# A Nanobody Against a DUF4258 Domain: Sixteen Mutants at One Interface

The target is a bacterial DUF4258 domain-containing protein: MREVPNQIISLVKDHQVLFSAKARHQLDTGIFDSDDLIHSVLYGQVVKKERDEERAFHYKYTIIGPARSGITIYSCGKIVNLLEKAYFIITFHETR

The starting nanobody, with each chain numbered sequentially from its first residue: EVQLVESGGGLVQAGGSLRLSCVASGITDSSYSRAWYRQPPGNERDWVATIRGDFTFYADSVKGRFTVSRDNAKNTLYLQMNSLEPEDTATYYCWDAGSRIWGQGTLVTVSS

A model of the two together, with the target as the first chain:
Amino acid sequence: MREVPNQIISLVKDHQVLFSAKARHQLDTGIFDSDDLIHSVLYGQVVKKERDEERAFHYKYTIIGPARSGITIYSCGKIVNLLEKAYFIITFHETR
Amino acid sequence: EVQLVESGGGLVQAGGSLRLSCVASGITDSSYSRAWYRQPPGNERDWVATIRGDFTFYADSVKGRFTVSRDNAKNTLYLQMNSLEPEDTATYYCWDAGSRIWGQGTLVTVSS
């Protein structure tokens, strides 16, 4: 288990976070909101770091961490650099 | 009947330590998260710590001072609180993710 990289923490604290269409739909229809996802990253732990198949020398991070309710969330995200750097949450789901 | 019962609260001097316990009954699935929350007088309930399997998570305000643990054989959740500060004064609640049940709470008062 490893700490969440400081770069990701900084992006999330600065509200530079993007969500995939799937993640946005889950936020709109589920029990977690974007603040819960943000909380789960800020207080989470990296359980897997893997190469991004779409971008050489870039990584995807699997993070487990608590929502504000204490329910743990399993999320996958990556740093992107579109107009500016952001942390892009690709998928998430409640753990047990 | 599913029940969570906290104990171990009391009056303690700043800098002191306390260990809280939360005994669960009627909850047999230990794979779900358990958590500690606290409610300071006149304030909302705040998350403190969560444990799920081998993963532990802490709010910034308690990181390094508090330790959450659990004993699945005794179905008991613990919170070891060290270096207590007056800001830690609150009613502490146990919560189980599977049953979504709260305990009744145990009062911790930290005097200066």

Every structure here is a computer model, and every ranking comes from scoring those modelled interfaces; nothing was measured.

## 1. Y32N

The first mutant carries Y32N, in the binding loop CDR1. It ranks about level with the starting design, which therefore remains the working design. The binder's Y32 packs against the target's R96, in the loop at the end of the chain, and N32 does the same. Asparagine is smaller and lacks the aromatic ring, so the ring probably matters little here. Elsewhere, the binder's F57 loses its packing on the target's T72, and the binder's R100 comes close to R96, a residue of like charge.

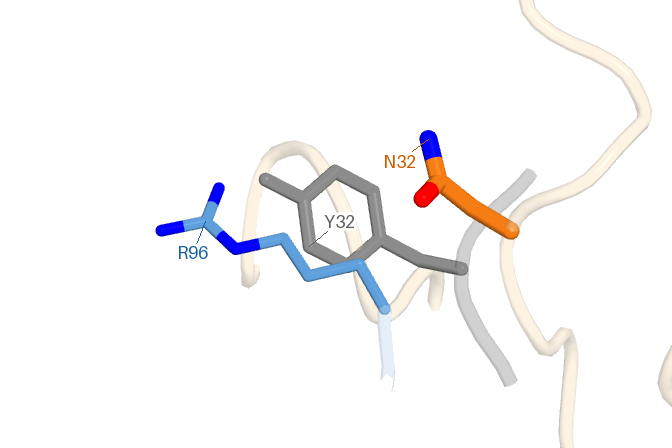
Y32N beside the target's R96, with the old side chain gray, the new one orange and the target's residues blue. Throughout, dashed lines are the polar contacts of just the one model drawn; the text goes by what most predictions agree on, which may be fewer bonds.

## 2. R100K

Next comes R100K, in CDR3. This mutant ranks better and becomes the working design. In the starting design, R100 forms a salt bridge with the target's E94, on a strand. K100 keeps the positive charge but holds no steady contact with the target. The binder's S31 gains a hydrogen bond to R96, which may compensate in part, but the contacts do not really explain why losing a salt bridge goes with a better prediction.

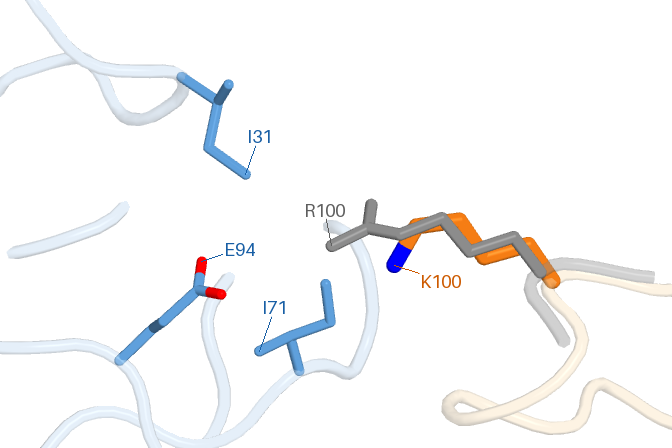
R100K with the target's I31, I71 and E94.

## 3. A97N

This mutant places asparagine at position 97, also in CDR3. It ranks about the same, so A97 stays. The alanine only brushes the target's I71 and R96; N97 makes similarly light contact with E94, T95 and R96. Asparagine brings polarity but no charge, and that is perhaps too little to alter the prediction beside the charged E94 and R96.

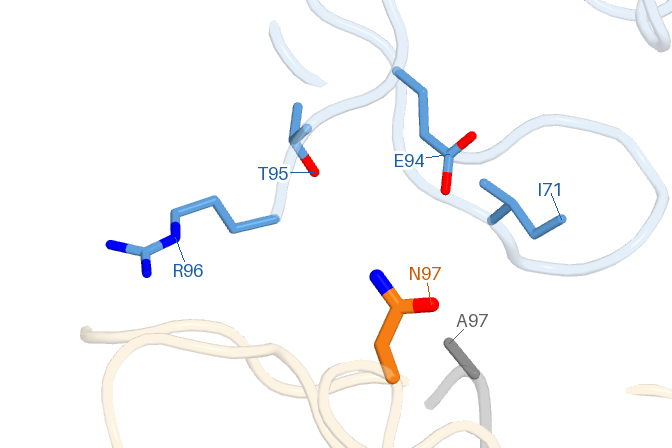
A97N with the target's I71, E94, T95 and R96.

## 4. T56Q

The substitution T56Q, in CDR2, ranks worse and is dropped. T56 uses its backbone, not its side chain, to hydrogen-bond with the target's Q45, on a strand. With Q56 that bond is gone and only a slight contact with Q45 remains. Glutamine is longer than threonine, and its bulk may disturb how the backbone sits against the strand.

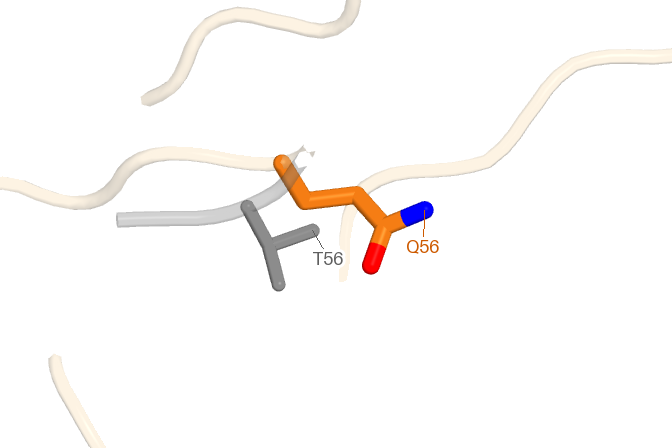
T56Q, with no target residue close enough to be drawn.

## 5. Y32L, R52Y and A97K

Three substitutions arrive together: Y32L in CDR1, R52Y in CDR2 and A97K in CDR3. The mutant ranks far better, and all three are carried into the working design. L32 gives up the tyrosine's packing on R96 for a glancing contact. Position 52 shifts from the target's T72 and R96 to I64 and T95. K97 gains the most: it packs on E94 and R96, forms a salt bridge with E94 and hydrogen-bonds to the backbone of T95. Two contacts with R96 vanish, the salt bridge from D29 and the hydrogen bond from S31. Opposite charges at K97 and E94 are a plausible source of the gain, but this mutant alone cannot divide the credit.

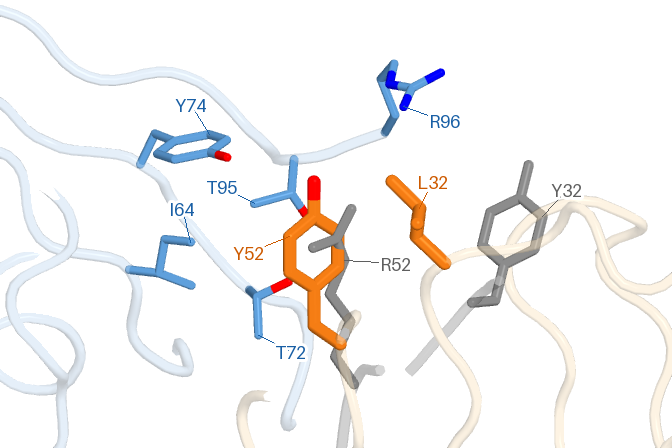
Y32L and R52Y with the target's I64, T72, Y74, T95 and R96.

## 6. K97N

Here K97N changes the new lysine alone. The mutant is predicted to bind far worse, and K97 is kept. The salt bridge with E94, the hydrogen bond to the backbone of T95 and the packing on E94 and R96 all disappear, leaving N97 in faint contact with the same three residues. Asparagine is polar but uncharged, so the likeliest loss is the attraction between lysine's positive charge and the acidic E94.

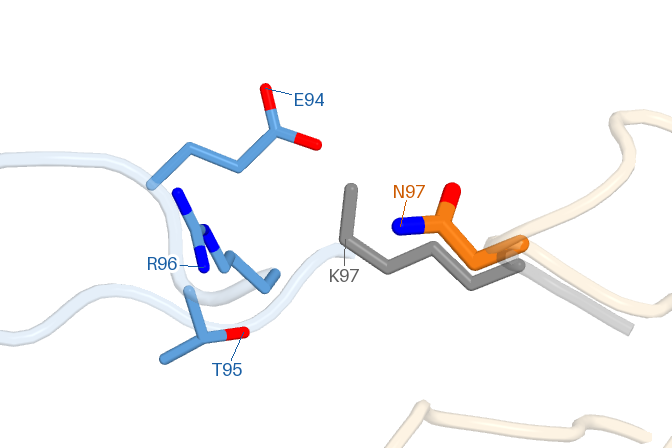
K97N with the target's E94, T95 and R96.

## 7. K97A

K97A returns the same CDR3 position to its original alanine, with the other substitutions still in place. It too ranks far worse and is set aside. A97 has no steady contact with the target. L32 now packs on R96, but that does not make up the difference. Alanine has neither the length nor the charge of lysine, which again suggests that K97 carries much of the predicted gain in this version of the design.

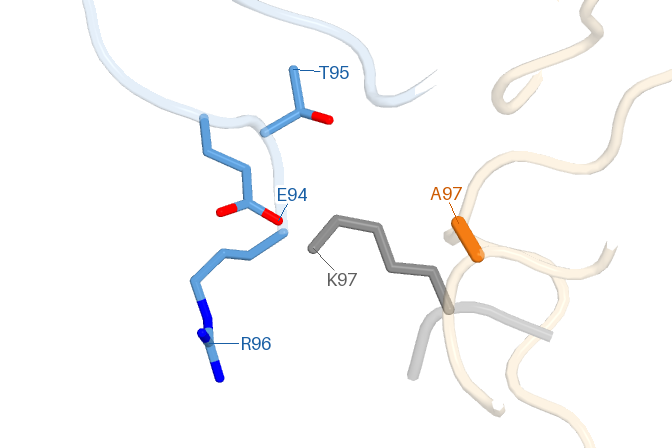
K97A with the target's E94, T95 and R96.

## 8. Y52K

Attention moves to CDR2 with Y52K, a mutant that ranks far worse; Y52 stays. The contacts offer little explanation. Both tyrosine and lysine pack on the target's I64 and T95, and L32 even gains packing on R96. Lysine does replace an aromatic ring with a flexible, charged chain, which may suit the nonpolar I64 less well.

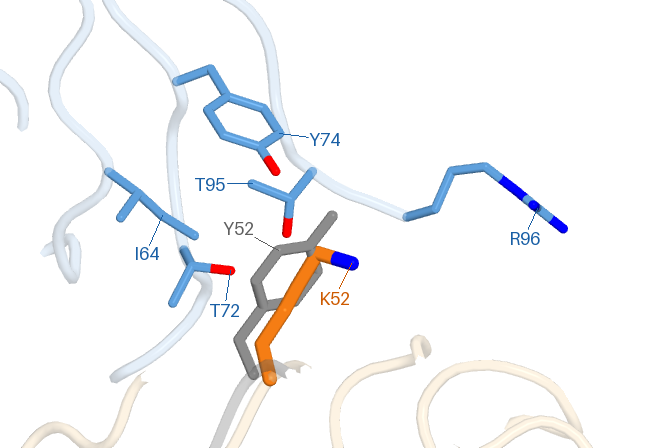
Y52K with the target's I64, T72, Y74, T95 and R96.

## 9. F55L

F55L, also in CDR2, ranks better and joins the working design. F55 packs on four target residues, R2, Q45, V47 and I64, whereas L55 packs on only R2 and I64. The number of contacts therefore does not account for the improvement. Leucine is smaller but still nonpolar, and may simply fit this patch with less crowding.

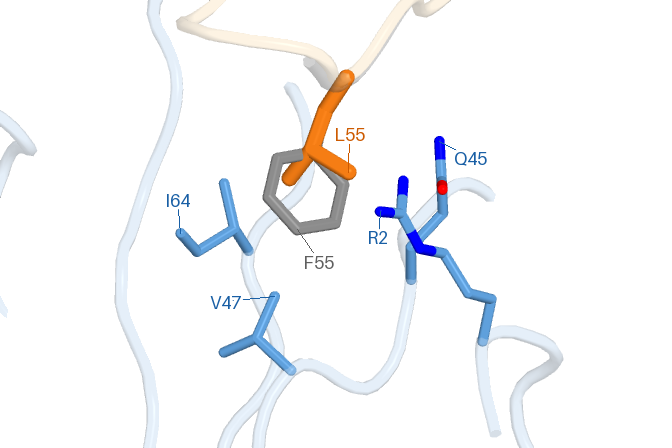
F55L with the target's R2, Q45, V47 and I64.

## 10. F57I

The substitution F57I, two positions along CDR2, is predicted to bind far worse, and F57 is retained. The phenylalanine packs on six target residues: G44, Q45, I64, G65, P66 and T72. For I57 the model settles on no trustworthy placement, so its contacts cannot be compared. Isoleucine is nonpolar too, which hints that greasiness alone is not enough and that the aromatic ring matters.

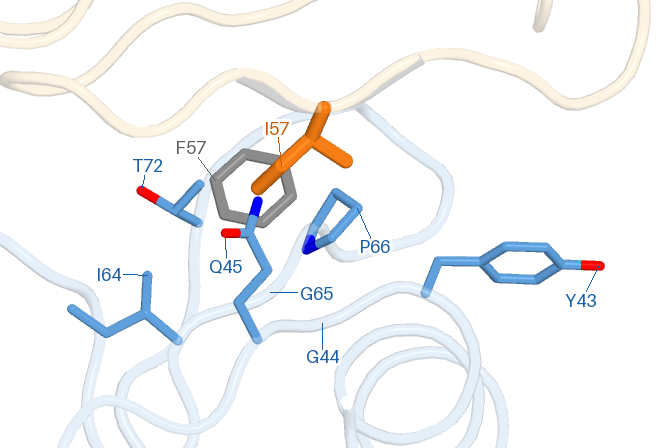
F57I laid onto the earlier design's pose, with the target's Y43, G44, Q45, I64, G65, P66 and T72.

## 11. Y52R, L55F and K97A

This mutant combines Y52R and L55F in CDR2 with K97A in CDR3. It ranks far worse, and none of the three is kept. R52 trades packing on I64 and T95 for hydrogen bonds to the target's Y74 and to the backbone of R96. F55 packs again on R2, Q45, V47 and I64. A97 packs on R96 but lacks the lysine's salt bridge and hydrogen bond. G98 gains a backbone hydrogen bond to R96, while T50 loses its hydrogen bond to the backbone of G70. Since K97A alone already ranks far worse, it probably contributes here; the shares of the other two remain unknown.

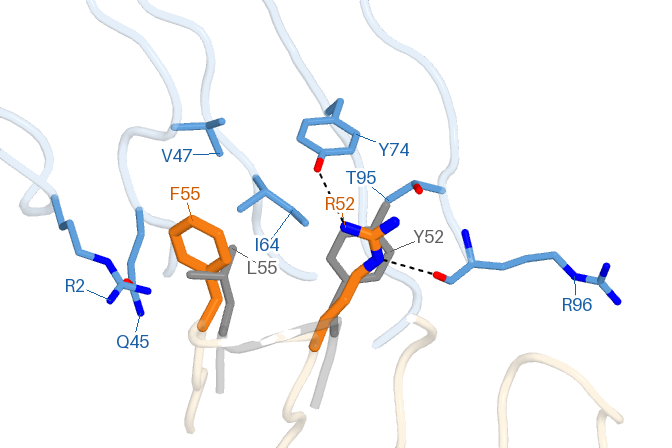
Y52R and L55F with the target's R2, Q45, V47, I64, Y74, T95 and R96.

## 12. F57R

F57R puts a long, charged side chain where the phenylalanine sits. The mutant ranks far worse, and F57 remains. Once more the model gives no reliable placement, so the six-residue packing of F57 has no counterpart to set beside it. A positive charge is probably a poor match for surroundings that include I64 and P66.

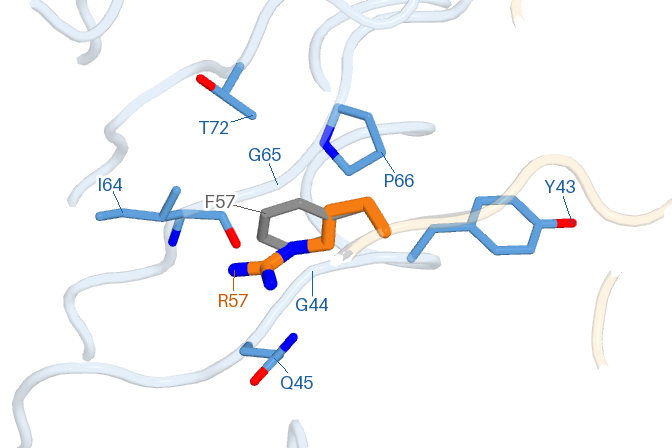
F57R laid onto the earlier design's pose, with the target's Y43, G44, Q45, I64, G65, P66 and T72.

## 13. L55R

At position 55, L55R is predicted to bind far worse, and the leucine stays. L55 packs on R2 and I64; the pose with R55 is too uncertain to read contacts from. Arginine would bring a positive charge towards R2, which is itself positive, so repulsion is one likely cost.

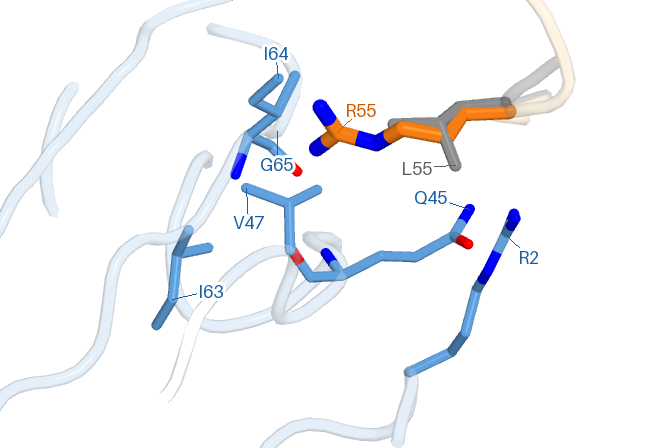
L55R laid onto the earlier design's pose, with the target's R2, Q45, V47, I63, I64 and G65.

## 14. L32E, S33I and T56V

Three substitutions come together again: L32E and S33I in CDR1, and T56V in CDR2. The mutant ranks worse and is not adopted. E32 makes no steady contact, despite a charge opposite to that of the nearby R96. I33 lightly touches T72, T95 and R96, where S33 grazed R96 alone. V56 loses the backbone hydrogen bond to Q45. That loss also accompanies the poorer ranking of T56Q, so it may contribute, but the three effects cannot be separated.

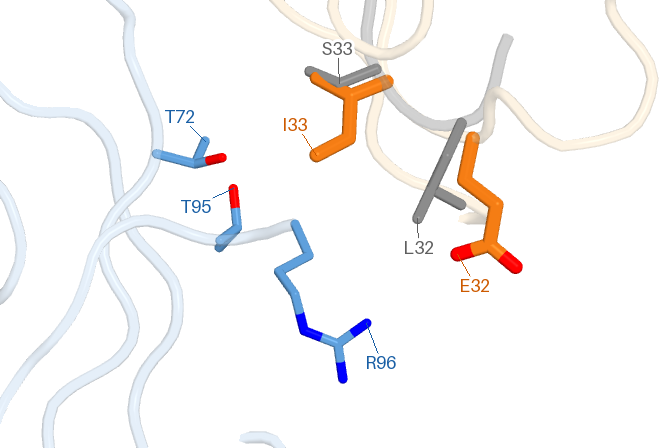
L32E and S33I with the target's T72, T95 and R96.

## 15. Y52W

Y52W swaps one aromatic residue for a larger one. The mutant ranks far worse, and Y52 holds its place. Yet W52 still packs on I64 and T95 and adds a hydrogen bond to the backbone of R96, so the contacts do not explain the result. Tryptophan's extra bulk may be hard to accommodate.

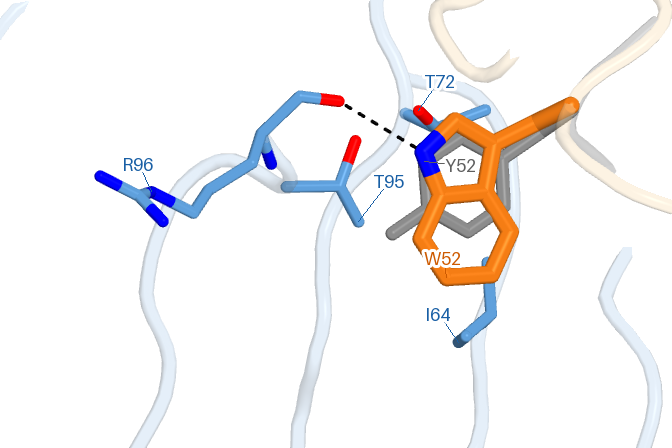
Y52W with the target's I64, T72, T95 and R96.

## 16. F57Y

F57Y amounts to the addition of one hydroxyl group to the ring. Even so, the mutant ranks far worse, and F57 is kept. The model again finds no dependable placement for the new residue. Because tyrosine preserves the aromatic ring, the added polar group is the likely problem.

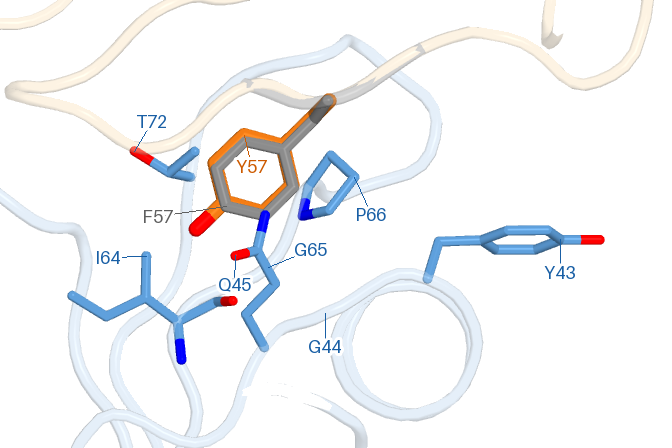
F57Y laid onto the earlier design's pose, with the target's Y43, G44, Q45, I64, G65, P66 and T72.

## The best design

The best design is the one formed at F55L. It carries Y32L, R52Y, F55L, A97K and R100K, and is predicted to bind far better than the starting nanobody: EVQLVESGGGLVQAGGSLRLSCVASGITDSSLSRAWYRQPPGNERDWVATIYGDLTFYADSVKGRFTVSRDNAKNTLYLQMNSLEPEDTATYYCWDKGSKIWGQGTLVTVSS

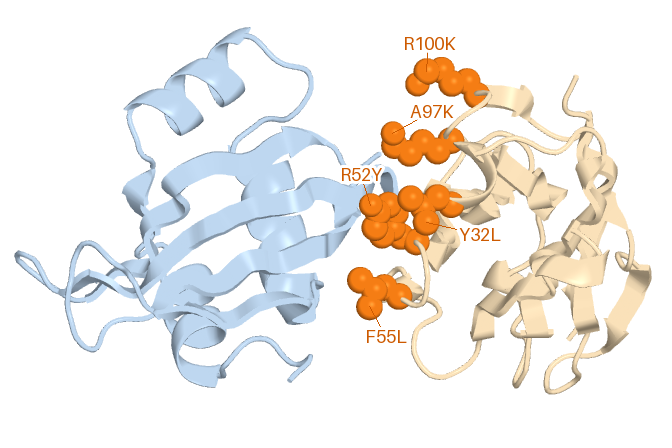
The whole final complex, with the target pale blue, the binder pale orange and the side chains that differ from the start as orange spheres.

## What this target wants from a binder

The predictions favor a binder that fills a mostly nonpolar patch with CDR2 and meets the acidic E94 with CDR3.

Position 57 is the most demanding. It wants phenylalanine, packed among G44, Q45, I64, G65, P66 and T72; isoleucine, arginine and tyrosine all rank far worse there. Ring and nonpolar character seem to be needed together. Position 55, against R2 and I64, favors a medium-sized nonpolar side chain: leucine ranks better than phenylalanine, and arginine is best avoided.

Position 97 favors lysine, which can reach E94 and the backbone of T95. Asparagine and alanine both rank far worse once the rest of the design is in place. At position 100, lysine ranks better than arginine, for reasons the contacts leave open.

Position 52 favors tyrosine over lysine and tryptophan, although all three touch the same two residues, so contacts alone are a poor guide there. Position 56 is best left as threonine, whose backbone bonds to Q45: glutamine ranks worse, while valine was tried only in company. Position 32 looks tolerant of asparagine in place of tyrosine, but leucine and glutamate were never tested alone.

Framework residues complete the modelled interface and were never varied. Y37 hydrogen-bonds to the backbone of S69, W47 packs on P66, S69 and G70, and D60 hydrogen-bonds to Y43. Keeping them is the cautious choice.